# Redesigning a minibinder against a glycosyltransferase 2-like protein

The target was a glycosyltransferase 2-like domain-containing protein from Bacteroidota.

Target sequence: MTYIFSEVTLLITHYNRSSSLERLLKSFQTLNCIFKDVVISDDCSSADHQKYLKKIQKELPFRLITTPMNKGLGNNLNKGQDAVLTPFTLYVQEDFVPTEIFPIHFKDALDIMKERSDFDIIRFYAYSPYPYLKDFGKGYSEMIIKPWYTNSNKIYYYSDHPHLRRSDFFKKVGRYTEGIKGDRTEYRMCISFIQNKGKGLFYNEFKTLFTQENSEAEPSSMSRKSWTTSKNPLIFAIRYAYRQVRYNFDLLFAKY

Starting binder sequence: SNWVAKLGLTPEKKEILKLFSQNMIKDLRRMLAEAPPSEKELRAFIRAGIKFYKEVLRQLAAM

A model of the two together, with the target as the first chain:
């Protein structure tokens, strides 16, 4: 079956991972997913990777946007998004691969975004579920946040993991912060998204639409059944207190 | 003195701080119940957190 997404641009950020990028693009081709445009935003990858991108471009249609020097994830995301001309953006990092069930559920997500103008993002992947979910339908839940919620993971409403968003995203939530480390860039977008009243859905089976094929991206934090089984529960509790102060202060007062 | 009053919070933000503090106390009480009795320093830290948010609530009520 062929899936035609004429209102969607596939946006992929890239840095020195051209074989992973090729795998991702070929996976969408194998799944018969056709996007209006494919934008690869490259952060000044090495000459060998640039050469390889030109080679695969002959068989896999995409636009390549690059920069004369490495400028980091925030710049890479900003310049890639600036090149999108369609109403919707599917953002995917180069080390992800869609599964066979992705296209059907992505079609549902796109239909929802067309029907509901109040949703800004639909997330397809996470390492762990968003802590406050309300059942929505078609395998999605609405992510809910209130200022008095105390699970510190509430901050990760936005994520750089694979997601669908409106291409005018920056009008509502602002641009990514440039010139800082990528995890800090993502954190600041998490804060800005919530401050600007962003709303979104989360796919309930959040490991089934994409797989991450890069062992270097394996989470450093271990999954634990209880905080009391952590290696040092006192350090965990101190970090919990720090996160409560830091995250809630930033939600109230941060200006990026 | 009432340092919460010095924050100059709007009525909406006072209500948010109240609800947040109540929820923090609930979470910290659960953490204390789960903490092994042998972890005396951990338990003391959690109790200090509970005391802190109780004081925030007391100061809000005094306004």
């Amino acid at each position: 079956m062929t899936y035609i997404f004429s209102e969607v641009t596939l946006l992929i950020t890239h840095y020195n991972r051209s074989s992973s990028l090729e795998r991702l693009l070929k996976s969408f081709q194998t799944l018969n997913c056709i996007f209006k445009d494919v934008v690869i935003s490259d952060d000044c990858s090495s000459a060998d990777h640039q050469k390889y991108l030109k080679k695969i471009q002959k068989e896999l249609p995409f636009r390549l946007i690059t920069t004369p020097m490495n400028k980091g994830l925030g710049n890479n995301l900003n310049k890639g998004q600036d090149a999108v001309l369609t109403p919707f953006t599917l953002y995917v990092q180069e080390d992800f691969v869609p599964t066979e069930i992705f296209p059907i559920h992505f079609k549902d997500a796109l239909d929802i975004m067309k029907e509901r103008s109040d949703f800004d993002i639909i997330r397809f992947y996470a390492y762990s579920p968003y802590p406050y979910l309300k059942d929505f339908g078609k395998g999605y839940s609405e992510m809910i946040i209130k200022p008095w919620y105390t699970n510190s993971n509430k901050i990760y409403y936005y994520s750089d993991h694979p997601h669908l968003r409106r291409s005018d995203f920056f009008k509502k939530v602002g641009r990514y912060t440039e010139g800082i480390k990528g995890d800090r860039t993502e954190y600041r977008m998490c804060i800005s998204f919530i401050q600007n009243k962003g709303k979104g859905l989360f796919y309930n089976e959040f490991k089934t639409l994409f797989t991450q094929e890069n062992s270097e991206a394996e989470p450093s934090s271990m999954s634990r059944k209880s905080w009391t089984t952590s290696k040092n529960p006192l350090i965990f509790a101190i970090r919990y207190a720090y996160r409560q102060v830091r995250y809630n202060f930033d939600l109230l007062f941060a200006k990026y | 003195s009432n340092w919460v009053a010095k924050l100059g919070l709007t009525p909406e933000k006072k209500e948010i701080l109240k609800l947040f503090s109540q929820n923090m106390i609930k979470d910290l009480r659960r953490m204390l119940a789960e903490a092994p009795p042998s972890e005396k320093e951990l338990r003391a830290f959690i109790r200090a957190g509970i005391k802190f948010y109780k004081e925030v609530l007391r100061q809000l009520a005094a306004m």

All structures and the effects of all changes were predicted by computation rather than measured.

## F45->V

Binder F45, in helix 3, lay against target L234, A237, I238 and A241. Variant F45->V gave a predicted affinity loss and was dropped. Valine only grazed L234, probably being too short to cover this hydrophobic patch.

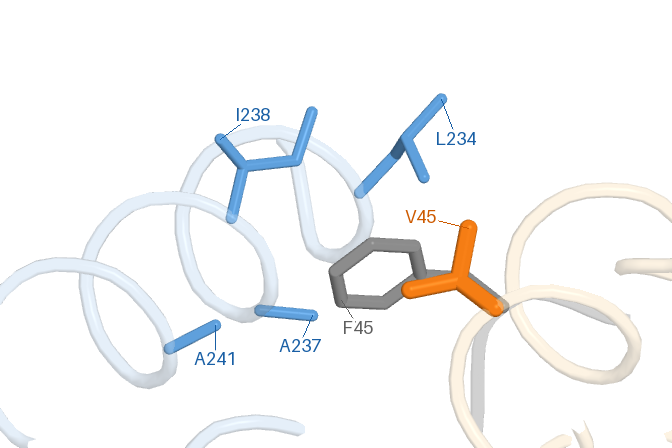
F45->V near target L234, A237, I238 and A241, with the old side chain gray, the new one orange and target residues blue. The close-ups each come from a single predicted structure, whose polar contacts are dashed; only those that persist from model to model count as bonds in the text.

## N23->Q

In helix 2, binder N23 hydrogen-bonded to the backbone of target W148. The binder carrying N23->Q matched the parent sequence in predicted binding and was not kept. Glutamine traded that bond for contact with target T150, perhaps an even exchange.

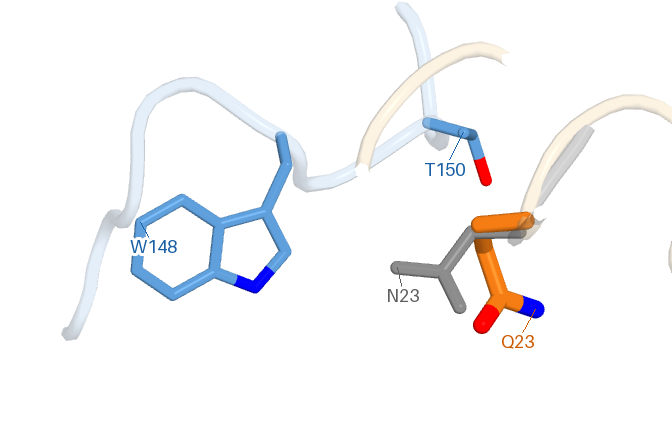
N23->Q near target W148 and T150.

## E34->S

Binder E34, in helix 2, formed a hydrogen bond with target W227. Put simply, E34->S was predicted to leave the binder sticking much as before, and E34 stayed. Serine touched W227 without the bond, suggesting that it was dispensable.

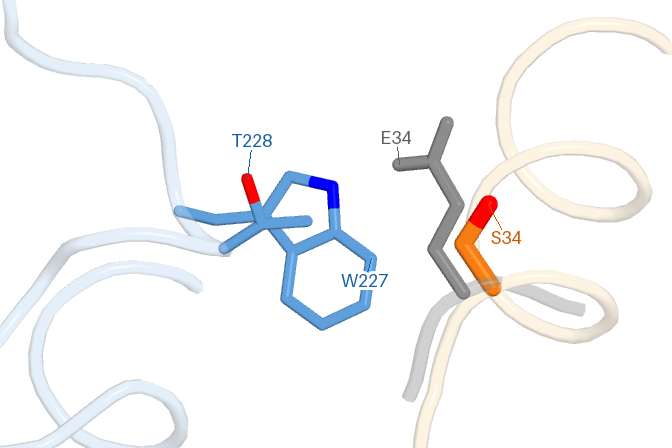
E34->S near target W227 and T228.

## L19->Y/L42->F

Binder L19 (helix 2) rested on target W148, while binder L42 (helix 3) met target W227, P233 and L234. For L19->Y/L42->F, predicted binding was essentially unchanged, and neither change was kept.

Y19 still met W148, F42 exchanged L234 for target A237, and binder P36 reached W227. The larger rings apparently offered no net advantage.

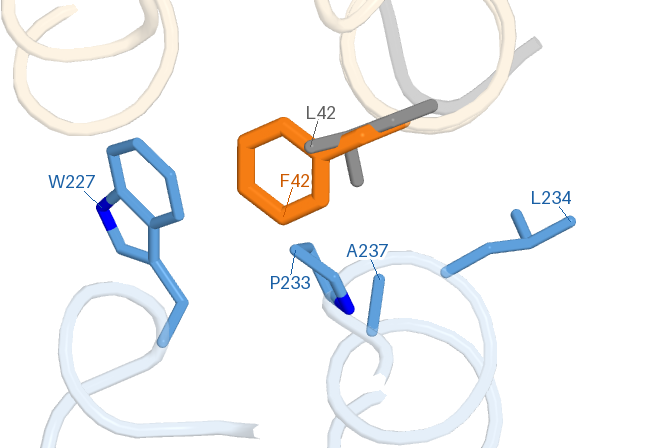
L42->F near target W227, P233, L234 and A237.

## F20->L

Binder F20, in helix 2, contacted target W148, T150 and N248. Variant F20->L brought a predicted affinity gain and became the parent sequence. Leucine retained W148 and N248 but gave up T150. A smaller, nonaromatic side chain may have fitted more comfortably, though the contacts alone did not explain the gain.

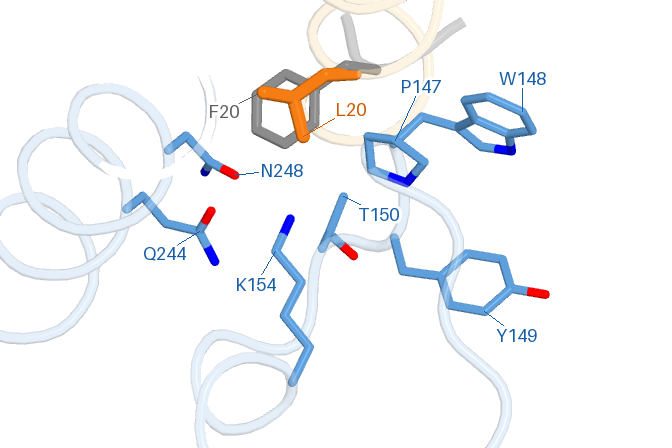
F20->L near target W148, T150 and N248.

## L19->K/M24->L

Along helix 2, binder L19 touched target W148, and binder M24 touched target T150, Y240 and Q244. The binder carrying L19->K/M24->L outperformed the parent sequence in predicted binding, and both changes were carried forward.

K19 stayed against W148, while L24 kept T150 and Q244. Lysine can lie favorably along an aromatic ring, and leucine has less flexibility to lose than methionine, so either could have helped.

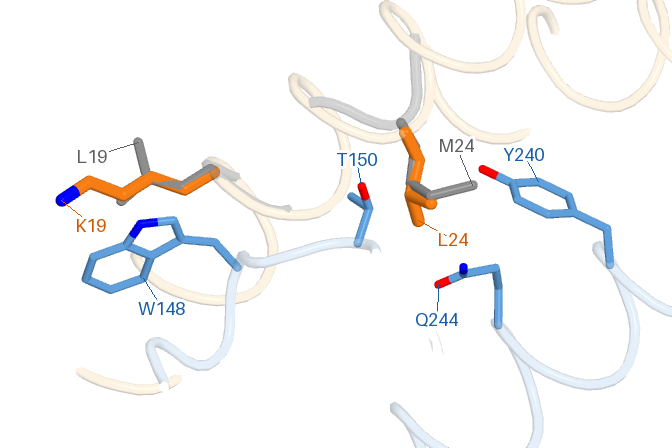
L19->K/M24->L near target W148, T150, Y240 and Q244.

## K19->L/L20->Y

Binder K19 and L20 both leaned on target W148, and L20 also met target N248. K19->L/L20->Y was predicted to make the binder stick far less tightly and was discarded.

Both new residues touched W148. Y20 also reached target T150 and hydrogen-bonded to target Q244 and N248, while binder L24 gained target Y240. However, binder L9 lost target F253, and binder K13 lost its packing and backbone hydrogen bond with target L252. The bulky tyrosine may have shifted the binder away from those residues.

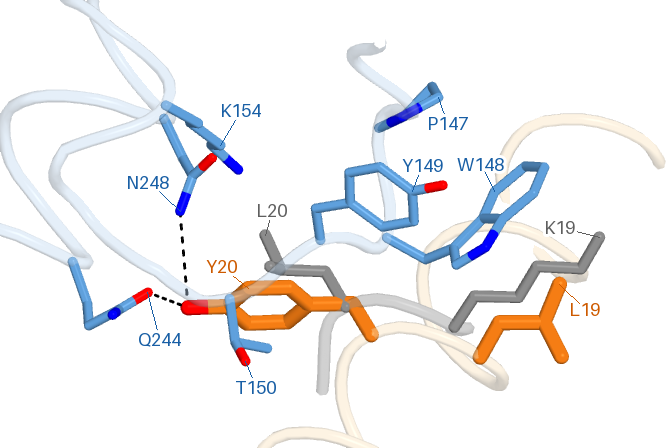
K19->L/L20->Y near target W148, T150, Q244 and N248.

## L24->D/E34->Q

Binder L24 sat against target T150 and Q244, and binder E34 hydrogen-bonded to target W227. For L24->D/E34->Q, predicted binding was greatly weakened, so the parent sequence stood.

D24 touched T150 and hydrogen-bonded to Q244, while Q34 met W227 without a bond. A plausible cause was the cost of stripping water from a charged aspartate where leucine had been.

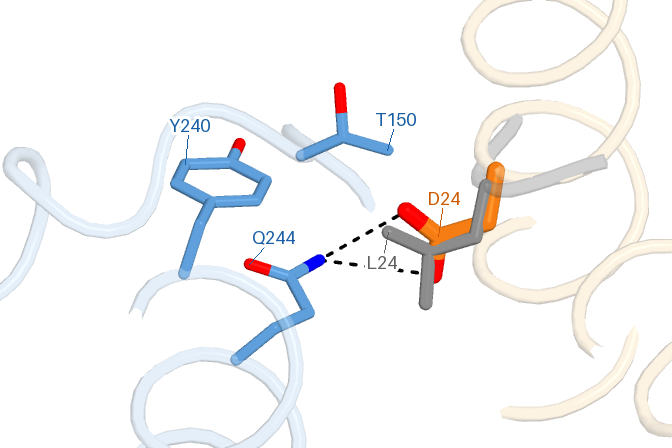
L24->D near target T150, Y240 and Q244.

## K19->L/E34->Q

Binder K19 lay on target W148, and binder E34 bonded to target W227. Variant K19->L/E34->Q gave roughly equal predicted affinity and was not adopted.

L19 and Q34 touched the same tryptophans, although the hydrogen bond disappeared. This tolerance pointed to L20->Y and L24->D as the likely causes of the two preceding losses. It also hinted that M24->L had mattered more than L19->K.

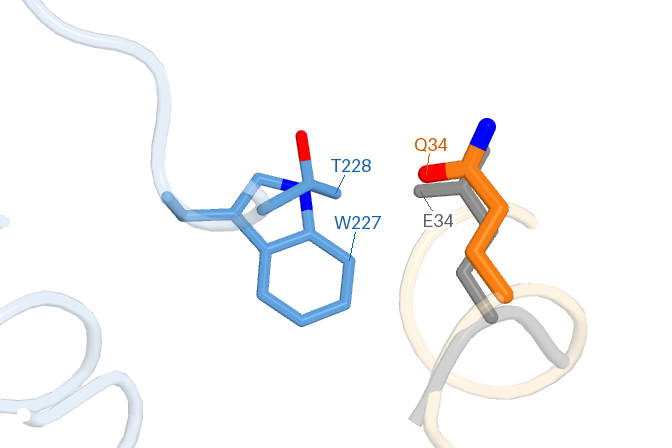
E34->Q near target W227 and T228.

## L42->A

In the parent sequence, binder L42 contacted target W227 and P233. The binder carrying L42->A was predicted to bind about as well, and leucine stayed.

Alanine touched both residues and target L234. Binder E39 and E41 gained P233 and L234, respectively, while binder E34 lost its bond to W227. Helix 3 may have settled closer, compensating for the smaller side chain.

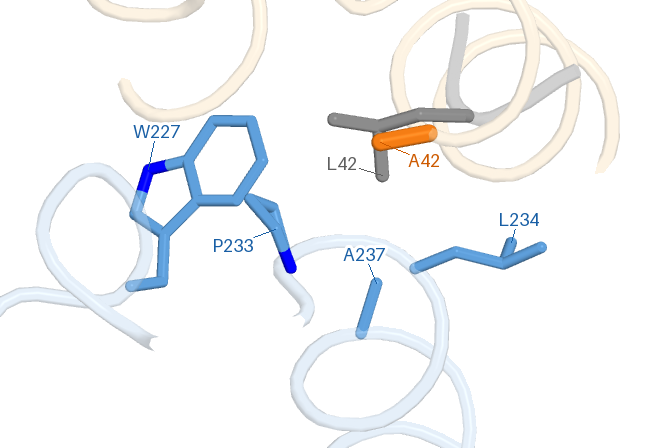
L42->A near target W227, P233, L234 and A237.

## E12->K/F45->R

Binder E12, in helix 2, brushed target K197, while binder F45 covered target L234, A237, I238 and A241. In short, E12->K/F45->R was predicted to loosen binding drastically, and it was discarded.

The binder could not be placed reliably, so new contacts were unknown. Arginine probably suited the hydrophobic patch poorly, although repulsion between K12 and K197 could also have contributed.

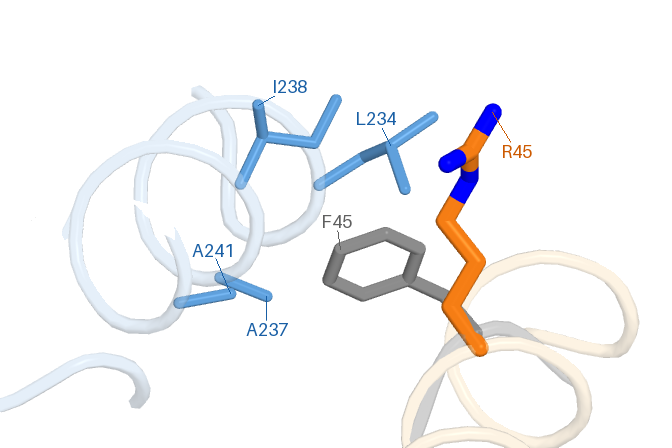
F45->R near target L234, A237, I238 and A241.

## K13->Q/D27->E

In helix 2, binder K13 touched target L252 and hydrogen-bonded to its backbone, while binder D27 bonded to target T150. For K13->Q/D27->E, the binding prediction hardly moved, and neither change was retained.

Q13 preserved both interactions, suggesting that positive charge was unnecessary there. E27 lost the bond and only skimmed target T150 and Y240.

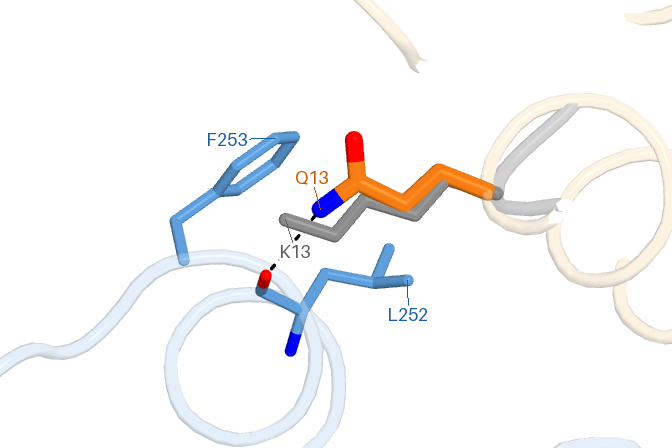
K13->Q near target L252 and F253.

## E15->D

Binder E15, in helix 2, had no lasting contact with the target. Variant E15->D left predicted affinity about level and was set aside. Aspartate likewise found no stable partner, which probably explained the result.

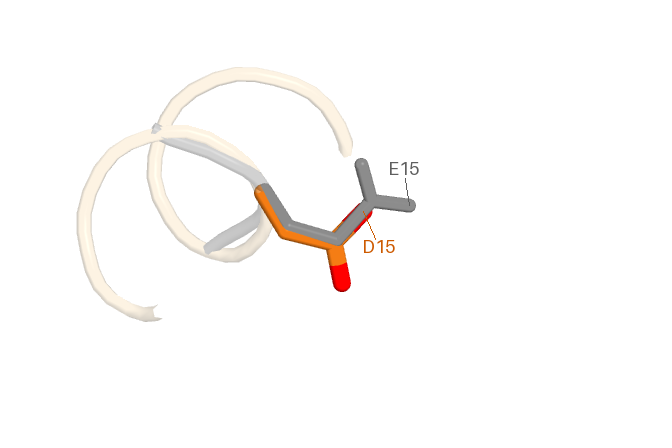
E15->D, with no target residue close enough to draw.

## D27->N/L28->Y

Binder D27 hydrogen-bonded to target T150, and its helix 2 neighbor L28 scarcely reached target Y240. The binder carrying D27->N/L28->Y surpassed the parent sequence in predicted binding and replaced it.

N27 now hydrogen-bonded to Y240, while Y28 and binder L24 both pressed against it. Surrounding this tyrosine with polar and nonpolar partners probably helped, but the contributions of the two changes could not be separated.

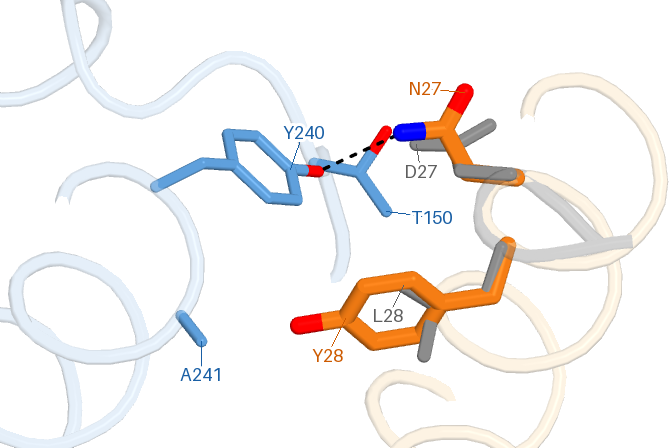
D27->N/L28->Y near target T150, Y240 and A241.

## R30->Y

Binder R30, in helix 2, made glancing contact with target W227. With R30->Y, the binder was expected to stick much as before, and arginine stayed. Tyrosine had no persistent target contact, although binder M31 gained target A237 and binder A35 gained W227. Position 30 appeared peripheral.

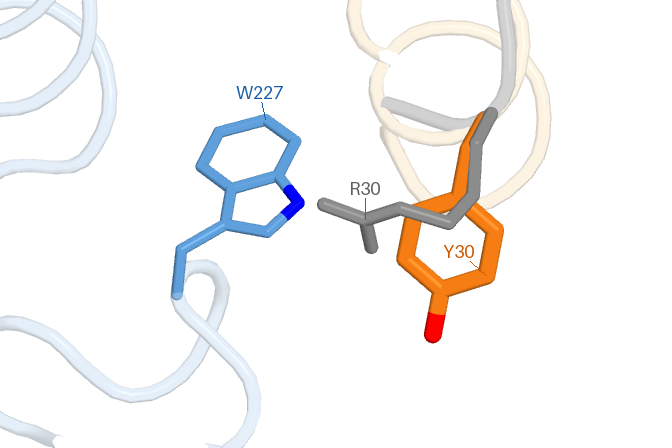
R30->Y near target W227.

## The resulting design

The best design combined L19->K/F20->L/M24->L/D27->N/L28->Y. It had a confidently modelled interface and far better predicted binding than the start.

Final binder sequence: SNWVAKLGLTPEKKEILKKLSQNLIKNYRRMLAEAPPSEKELRAFIRAGIKFYKEVLRQLAAM

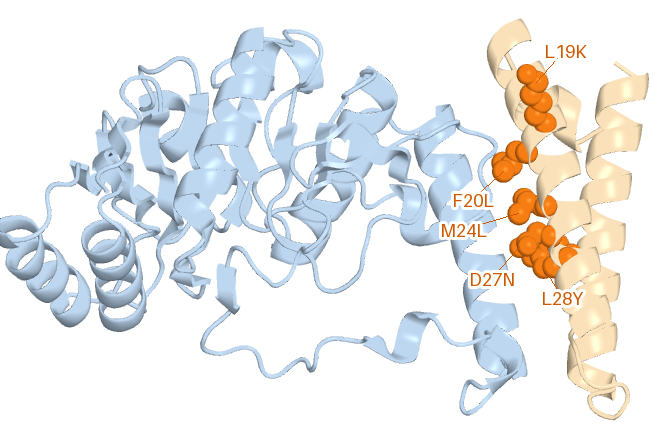
The final complex, with the target pale blue, the binder pale orange and side chains that differ from the start as orange spheres.

## What the target wanted from a binder

Helices 2 and 3 carried most of the interface. The predictions favored a large hydrophobic side chain, phenylalanine, at binder position 45, over target L234, A237, I238 and A241. They favored leucine at 20, against target W148 and N248, and probably at 24, against target T150, Y240 and Q244. They also favored an amide at 27 paired with an aromatic ring at 28, both engaging Y240.

Binder L7, L9, K13 and I16 covered the target's L252 and F253 region. Binder K19 and N23 met target W148, and binder M31, E34, L42 and I46 surrounded target W227. Of these, positions 13, 19, 23, 34 and 42 tolerated replacements, and the others were untested.

The predictions argued against shrinking position 45 to valine and, on evidence from paired changes, against charge at 24 or 45 and tyrosine at 20. Overall, they favored well-fitting side chains over added hydrogen bonds alone.